# Shaping a nanobody against RsfS

A phenylalanine in a loop of the bacterial ribosomal silencing factor RsfS marks this binding site. The starting nanobody surrounds it with side chains from its framework and its binding loops (CDRs), and also covers the neighbouring strands.

Target sequence: MAKTDAQRAEHEPAPIPDDVRGVIDAALDRKATRVTLMDLRGAGAFTDFFVICTGTNIRQVQAIADAVEEKLKAQGLRPAHVEGYDRAEWILLDYFDFIVHVFMPDTREFYSLDRLWGTAARTEMAAEVR

Starting binder: QVQLQESGGGLVQPGGSLRLSCAASGSISNYKLMGWYRQAPGKQREPVAISLTESTTRYAEPVKGRFTISRDNAQNKVYLQMNSLKPEDTAVYYCWLFDIPDLEESWGQGTQVTVSS

Backbone model:
Amino acid sequence: MAKTDAQRAEHEPAPIPDDVRGVIDAALDRKATRVTLMDLRGAGAFTDFFVICTGTNIRQVQAIADAVEEKLKAQGLRPAHVEGYDRAEWILLDYFDFIVHVFMPDTREFYSLDRLWGTAARTEMAAEVR
Amino acid sequence: QVQLQESGGGLVQPGGSLRLSCAASGSISNYKLMGWYRQAPGKQREPVAISLTESTTRYAEPVKGRFTISRDNAQNKVYLQMNSLKPEDTAVYYCWLFDIPDLEESWGQGTQVTVSS
């Protein structure tokens, strides 16, 4: 909920860094879907952002990851770690200050296109069904 | 939402070891980030050890070489082996899970670790 009178809605967050914006742009250029940015700044998290996106097949998932890497390389950045590229069911690009996830899993579980800010808000989504 | 329950905290002398355990109420296989955070009195909660994938982990600098995170997917448990403990490791340790598909965090209730002579 907005909480609740979210005391969090008071200050405007710092702008999204150019390199993180570059990731989003590269993913969209390769037609990634469900591109989601999670802003974790201020939450005491181990990283500042997650960028999560989806491709529909192995080649597209790999193409998205390639485009992200090439975009950031042009900005002088290389990932500290890349995992999962060959199978491309879940490619992780670890840039230390942000993590990029590119998936090819069950689309129902990734159908959330609107998360663009950090997790300091609540998690009132107690999805519970049997 | 997955529920997490920590155990294994306690009082230990400097240089000692403890192994924390975290039991999850559901599967921790596939697409879940897991880890441990800690919060010392008067400080913000901070990451300690994060399992990004089964083979990729990240450790906070003060604990590198001393702490090891591991998973047991069959039992839905995550462990933190803490060796060479120091007084500055004194904190409440929280198990953390992030379900990437659902974009949801889960936290345990915390277990106290006290390193003191």

That residue is target Phe46. Numbering runs sequentially along each chain and follows no antibody scheme. All structures, and every gain, loss or tie in binding, are computed rather than measured.

## Mutant 1

Binder Asp102, in CDR3, only grazes target Glu109. Does binding rise after D102R?

Prediction: Yes, it rises, and D102R is carried forward. The binder shifts, although Arg102 finds no lasting partner. Removing a negative charge beside a glutamate may relieve repulsion.

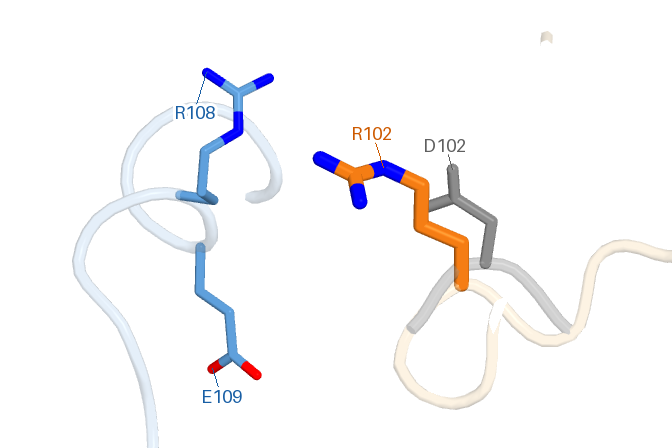
D102R near target Arg108 and Glu109, with the old side chain gray, the new one orange and target residues blue. These views use one predicted model apiece and draw its polar contacts as dashes; the text counts only contacts that most of the models share.

## Mutant 2

Binder Lys32 (CDR1) brushes target Trp90, Leu52 (CDR2) meets target Phe46 and Asp94, and Leu103 (CDR3) covers target Met38 and Ile52. Does K32R+L52V+L103Q bind less well than the best design so far?

Prediction: Yes, far less well. Arg32 rests on target Trp90, but Val52 retains only target Phe46, and Gln103 only target Ile52. The binder moves, and its Tyr31 leaves target Trp90 and Phe103. Thinner hydrophobic packing is a plausible cause, though no substitution is isolated.

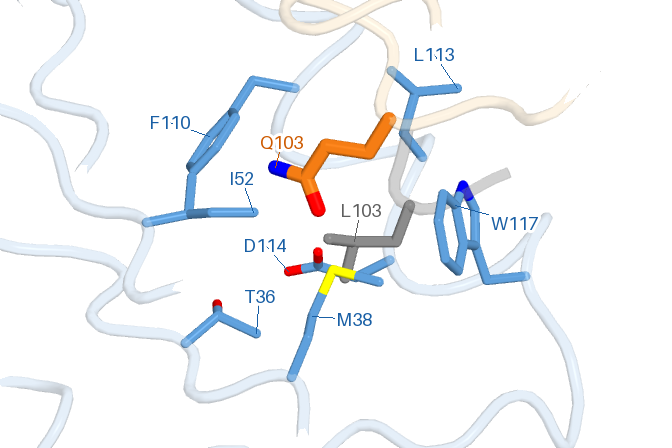
L103Q with target Thr36, Met38 and Ile52.

## Mutant 3

Binder Thr56 (CDR2) hydrogen-bonds to target His81 and Glu83. In CDR3, Phe98 lies against target Met38 and Phe50, and Ile100 against target Ile52, Trp90, His101 and Phe103. Is binding preserved, improved or reduced following T56S+F98L+I100V?

Prediction: Reduced. In a shifted pose, Ser56 loses the hydrogen bonds and merely skims target Asp94. Leu98 keeps target Phe50, and Val100 keeps target Trp90 and His101. Shrinking these side chains together probably loosens the fit.

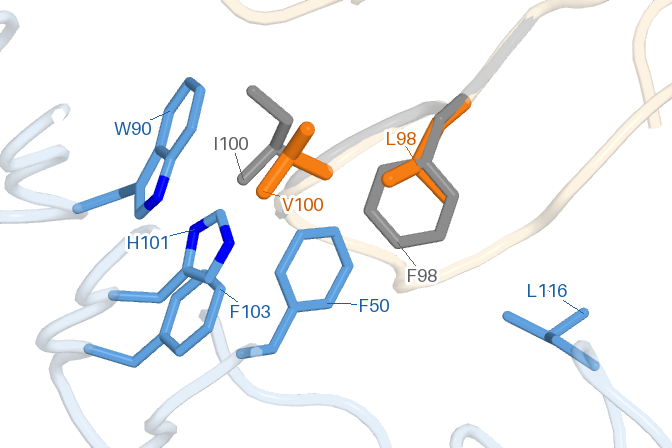
I100V and F98L near target Phe50, Trp90 and His101, with the old binder laid onto the new pose.

## Mutant 4

Binder Thr53 (CDR2) touches target Glu83, while Ile100 sits among target Ile52, Trp90, His101 and Phe103. Would the nanobody bind better or worse after T53S+I100Y?

Prediction: Worse. It docks differently, with Ser53 on target His81 and Tyr100 on target Phe46, Phe50, Trp90, Leu92 and His101. Tyrosine may be too large for the space isoleucine occupies.

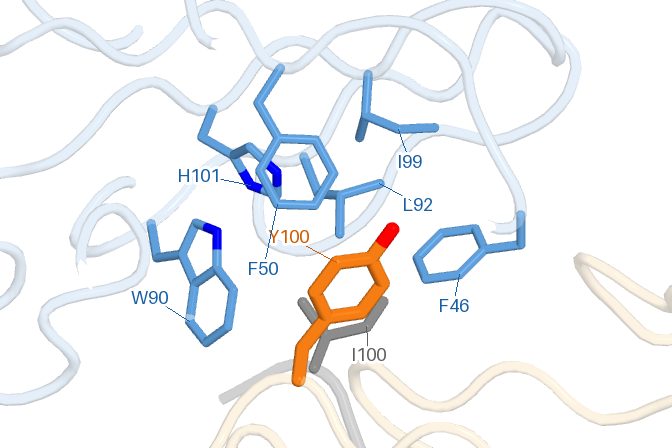
I100Y near target Phe46, Phe50 and Trp90, with the old binder laid onto the new pose.

## Mutant 5

Binder Ile50 (CDR2) contacts target Phe46, Thr56 bonds to target His81 and Glu83, and Arg102 has no stable partner. How would binding shift with I50F+T56N+R102Y?

Prediction: It would likely weaken. The binder's new Phe50 still meets target Phe46, Asn56 touches target His81 and hydrogen-bonds to target Asp94, and Tyr102 reaches target Ser112. Binder Pro101 loses target Phe103. Giving up threonine's bonds or arginine's charge could outweigh the new contacts.

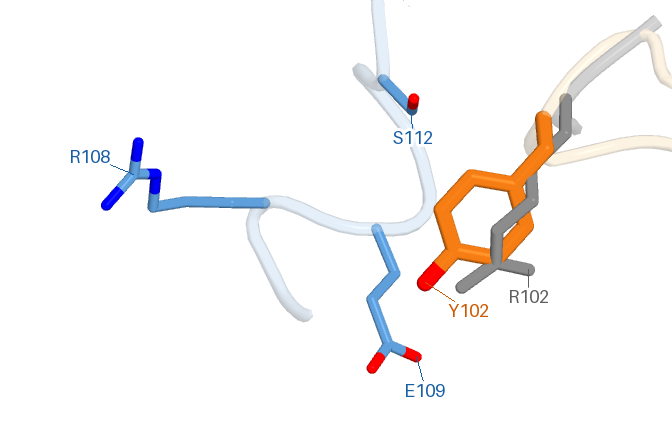
R102Y with target Arg108, Glu109 and Ser112.

## Mutant 6

In CDR3, binder Trp96 presses on target Phe46, and Phe98 on target Met38 and Phe50. Is it correct that W96L+F98W outperforms the best design so far?

Prediction: No, it underperforms by a wide margin. Leu96 makes no lasting contact, Trp98 turns to target Trp117, and the displaced binder's Tyr31 loses target Trp90 and Phe103. The original aromatic pair seems sized for this hydrophobic patch.

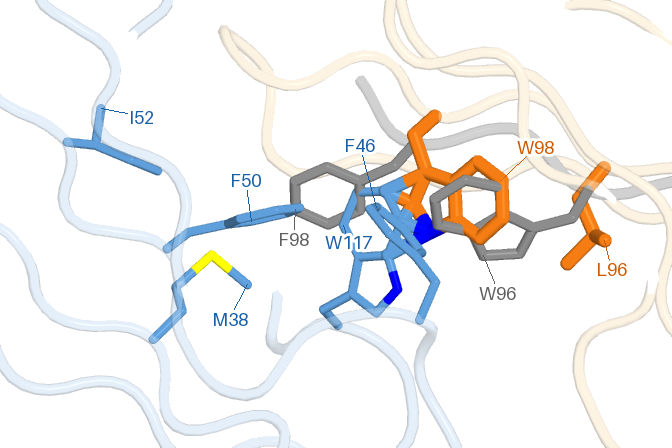
F98W and W96L with target Met38, Phe46, Phe50 and Trp117.

## Mutant 7

Binder Leu33, in CDR1, nestles against target Phe46 and Phe50. Does binding rise after L33Y?

Prediction: No, it falls. Tyr33 keeps those partners, adds target Leu92 and hydrogen-bonds to target His101. The contacts do not explain the decline, though the long phenol side chain may crowd the site.

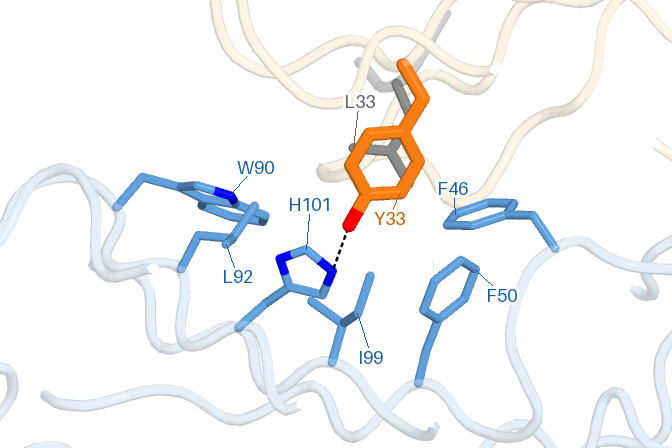
L33Y with target Phe46, Phe50, Leu92 and His101.

## Mutant 8

Binder Tyr31 (CDR1) lies on target Trp90 and Phe103. Arg58 (CDR2) packs against target Phe46 and Phe96, hydrogen-bonds to their backbones and forms a salt bridge with target Asp94. Does Y31R+R58D bind less well than the best design so far?

Prediction: Yes, much less well. The binder cannot be placed reliably, so its new contacts are unknown. Aspartate would probably repel target Asp94, and losing the ring at binder position 31 may add to the cost.

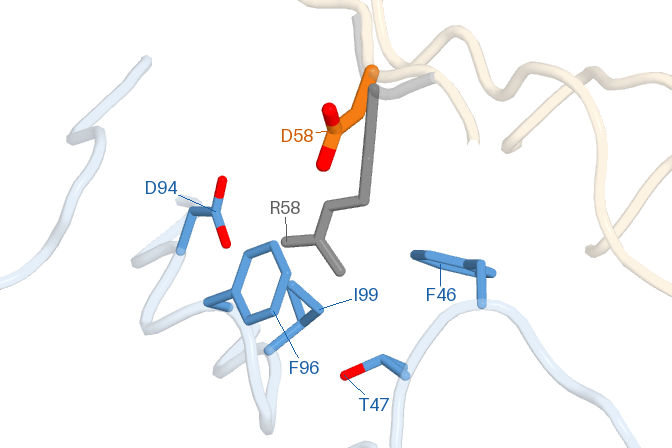
R58D near target Phe46, Asp94 and Phe96, with the mutant laid onto the earlier design's pose.

## Mutant 9

In CDR2, binder Leu52 touches target Phe46 and Asp94, Thr53 touches target Glu83, and Thr56 bonds to target His81 and Glu83. Is binding preserved, improved or reduced following L52M+T53I+T56S?

Prediction: Greatly reduced. Met52 and Ile53 keep the same partners, but Ser56 only rests on target His81. CDR1 contacts rearrange, with binder Tyr31 leaving target Trp90 and Phe103. Denying target Glu83 a hydrogen bond while giving it a greasy neighbour may be costly.

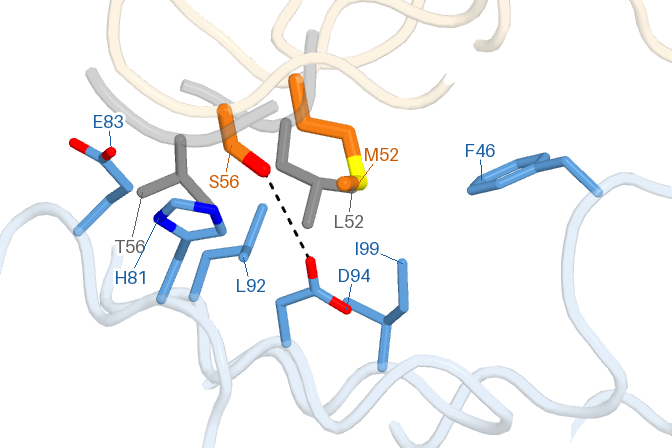
L52M and T56S with target Phe46, His81, Glu83 and Asp94.

## Mutant 10

Binder Tyr31 and Ile100 both contact target Trp90 and Phe103, and the isoleucine also reaches target Ile52 and His101. How would binding shift with Y31F+I100V?

Prediction: It would probably strengthen, and both substitutions are kept. Phe31 holds its aromatic partners and adds target Thr107, while Val100 retains target His101 and Phe103. Binder Arg102 gains a salt bridge to target Glu109. Trimming a hydroxyl and a carbon may let the loops settle together, though the credit cannot be divided.

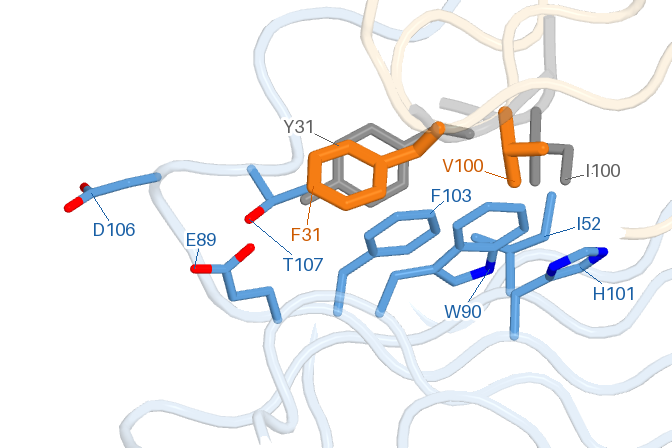
Y31F and I100V with target Trp90, His101, Phe103 and Thr107.

## Mutant 11

Binder Leu33 now touches target Phe46, Phe50 and Trp90. Thr56 meets target His81 and bonds to target Glu83, while Leu103 lies on target Ile52 and Tyr111. Is it correct that L33H+T56Y+L103I outperforms the best design so far?

Prediction: Yes, it does, and all three substitutions are carried forward. His33 sits against target Phe50 and Trp90 and hydrogen-bonds to target His101. Tyr56 leans on target His81 and bonds to target Asp94, and Ile103 covers target Thr36, Met38 and Ile52. Binder Thr53 takes over the bond to target Glu83, while binder Arg102 loses its salt bridge. Histidine may offer the hydrogen bond seen with Tyr33 in less space, but its own contribution is unresolved.

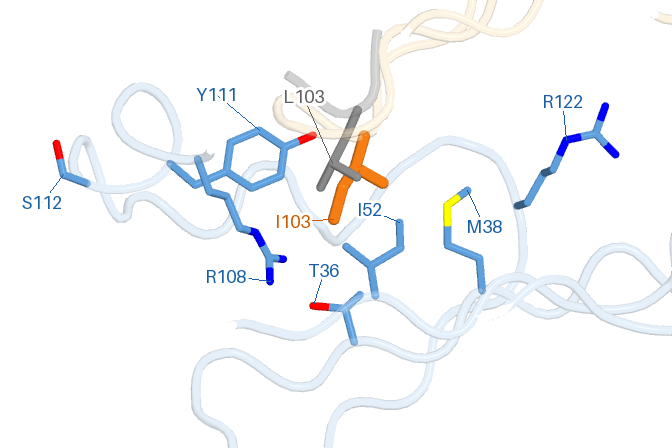
L103I with target Thr36, Met38, Ile52 and Tyr111.

## Mutant 12

Binder Thr57 (CDR2) has no regular partner, whereas Pro101 (CDR3) touches target Phe103 and makes a backbone hydrogen bond to target Tyr111. Would the nanobody bind better or worse after T57S+P101A?

Prediction: Neither, it should be similar, and the pair is not adopted. Ser57 stays unengaged, and Ala101 just grazes target Phe103, Arg108 and Phe110. Proline's contacts appear to contribute little.

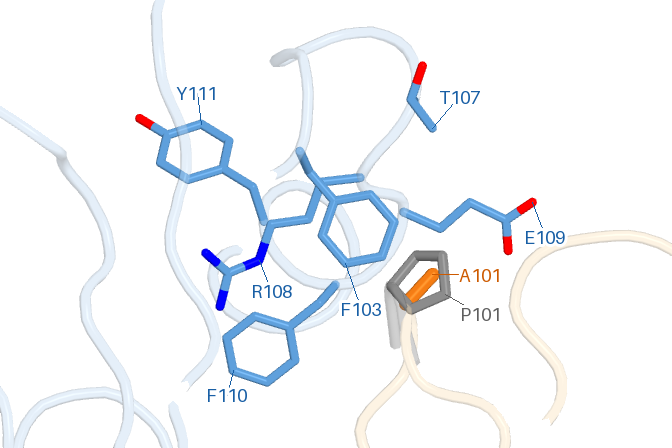
P101A with target Phe103, Arg108, Phe110 and Tyr111.

## Mutant 13

Binder Lys32 makes only glancing contact with target Trp90. Does binding rise after K32V?

Prediction: No, it stays flat, and lysine remains. Val32 touches the same tryptophan just as lightly. This side chain probably lies too far out for the lost charge to matter.

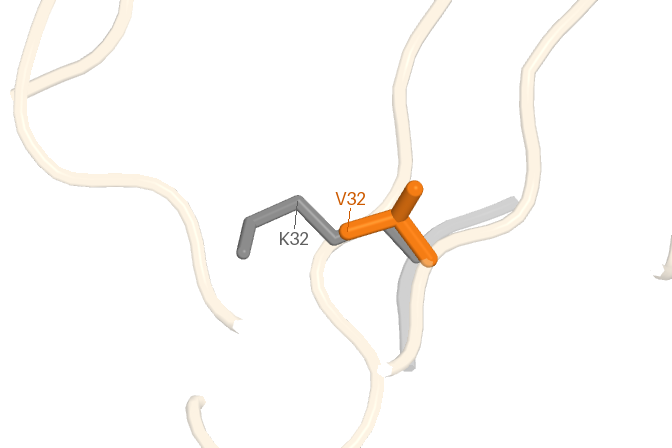
K32V, with no target residue close enough to be drawn.

## Mutant 14

Binder Phe31 contacts target Trp90, Phe103 and Thr107, Leu52 contacts target Phe46, and Arg102 now rests on target Tyr111. Does F31Y+L52R+R102T bind less well than the best design so far?

Prediction: Yes, far less well. No dependable arrangement emerges from which to read contacts. A long, charged side chain beside target Phe46 and binder Arg58 is one suspect, but the other substitutions may share the blame.

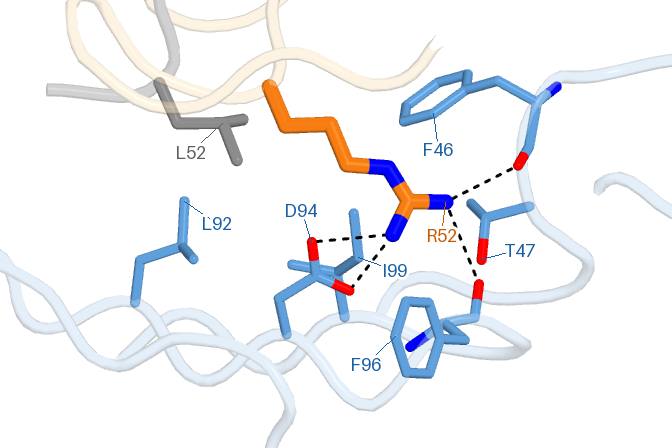
L52R with target Phe46, Leu92, Asp94 and Ile99.

## Mutant 15

Binder Leu52 and Trp96 both lie against target Phe46, and Arg102 against target Tyr111. Is binding preserved, improved or reduced following L52I+W96I+R102F?

Prediction: Sharply reduced. The pose shifts and neither new isoleucine holds target Phe46, although Phe102 keeps target Tyr111. Binder Glu104 gains a salt bridge to target Arg115, while binder Gln44 loses its bond to the backbone of target Gly42. As in mutant 6, uncovering target Phe46 is a likely cost.

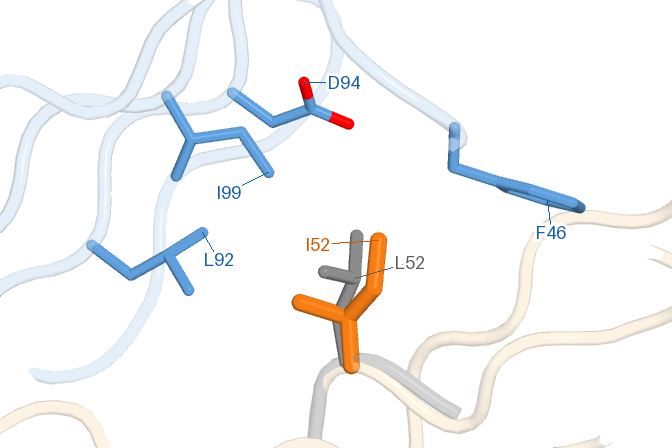
L52I with target Phe46, Leu92, Asp94 and Ile99.

## Mutant 16

Binder Phe31 spans target Trp90, Phe103 and Thr107, Val100 meets target Ile52, His101 and Phe103, and Arg102 touches target Tyr111. Would the nanobody bind better or worse after F31T+V100M+R102V?

Prediction: Much worse. Thr31 reaches only target Trp90, Met100 keeps valine's partners, and Val102 moves to target Ser112. Threonine probably cannot replace a broad ring on this aromatic surface, and removing the arginine may also hurt.

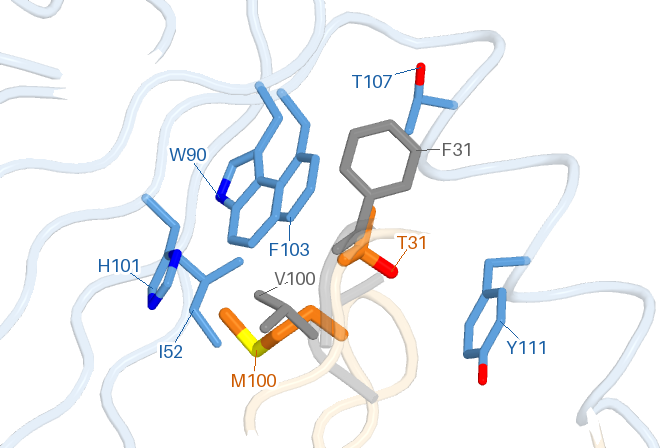
V100M and F31T with target Ile52, Trp90, His101 and Phe103.

## Mutant 17

Binder Phe31 covers target Trp90, Phe103 and Thr107, Lys32 skims target Trp90, and Val100 sits on target Ile52, His101 and Phe103. How would binding shift with F31Y+K32I+V100Y?

Prediction: It would likely weaken a great deal. The binder slides, taking Tyr31 to target His81, Glu83, Leu92 and Asp94, and Tyr100 to target Phe46, Leu92 and Ile99. Ile32 is unengaged, and binder His33 loses target Phe50, Trp90 and its bond to target His101. As in mutant 4, tyrosine at position 100 may force the move.

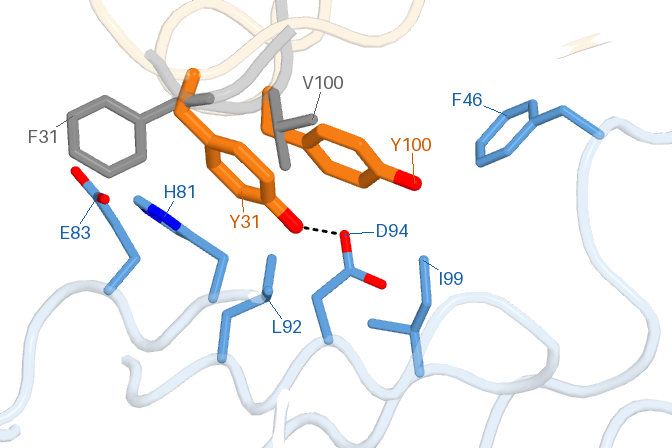
V100Y and F31Y near target Phe46, His81, Leu92 and Asp94, with the old binder laid onto the new pose.

## Mutant 18

Binder Pro101 rests on target Phe103 and has a backbone hydrogen bond to target Tyr111. Is it correct that P101A alone outperforms the best design so far?

Prediction: No, it is on par, and proline stays. Ala101 contacts target Arg108 instead. Together with mutant 12, this suggests that the proline ring is dispensable.

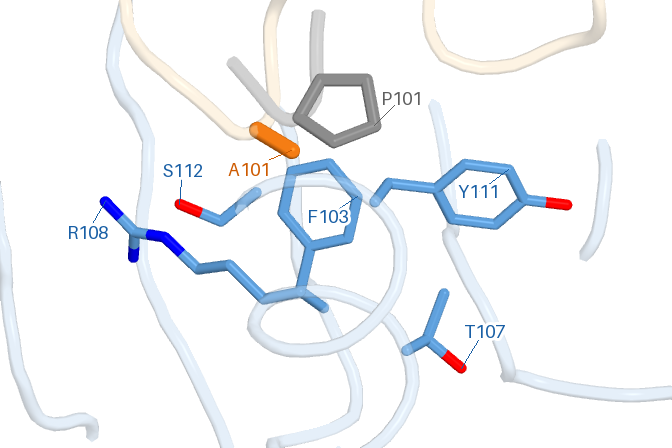
P101A with target Phe103, Arg108 and Tyr111.

## What RsfS wants from a binder

The best design overall is mutant 11, which carries Y31F+L33H+T56Y+I100V+D102R+L103I. It is predicted to bind far better than the start, with a confidently modelled interface.

Final binder: QVQLQESGGGLVQPGGSLRLSCAASGSISNFKHMGWYRQAPGKQREPVAISLTESYTRYAEPVKGRFTISRDNAQNKVYLQMNSLKPEDTAVYYCWLFDVPRIEESWGQGTQVTVSS

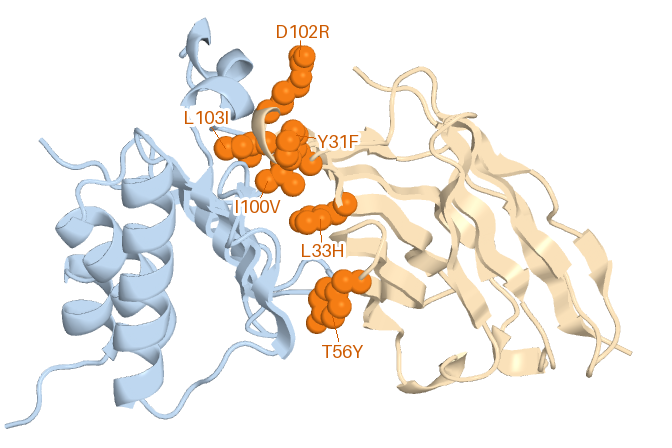
The final complex, with the target pale blue, the binder pale orange and side chains that differ from the start as orange spheres.

The predictions favor enclosing target Phe46 with binder Pro47, Ile50, Leu52 and Trp96. Binder Tyr37 and Arg58 hydrogen-bond to its backbone, and the arginine also pairs with target Asp94.

Across the target's strands, they favor closely sized side chains on the binder: aromatic Phe31 and Phe98, compact Val100, hydrophobic Ile103 and hydrogen-bonding His33. The polar edge formed by target His81, Glu83 and Asp94 suits the hydroxyl-bearing Thr53, Ser55 and Tyr56 of CDR2. At binder position 102, arginine is favored over aspartate, the only gain traced to a single substitution. K32V, T57S and P101A appear tolerated.

The predictions argue against tyrosine at binder position 33. Less certainly, because the substitutions come in groups, they also disfavor tyrosine at 100, serine at 56, losing the ring at 31 or 96, and replacing binder Leu52 or Arg58.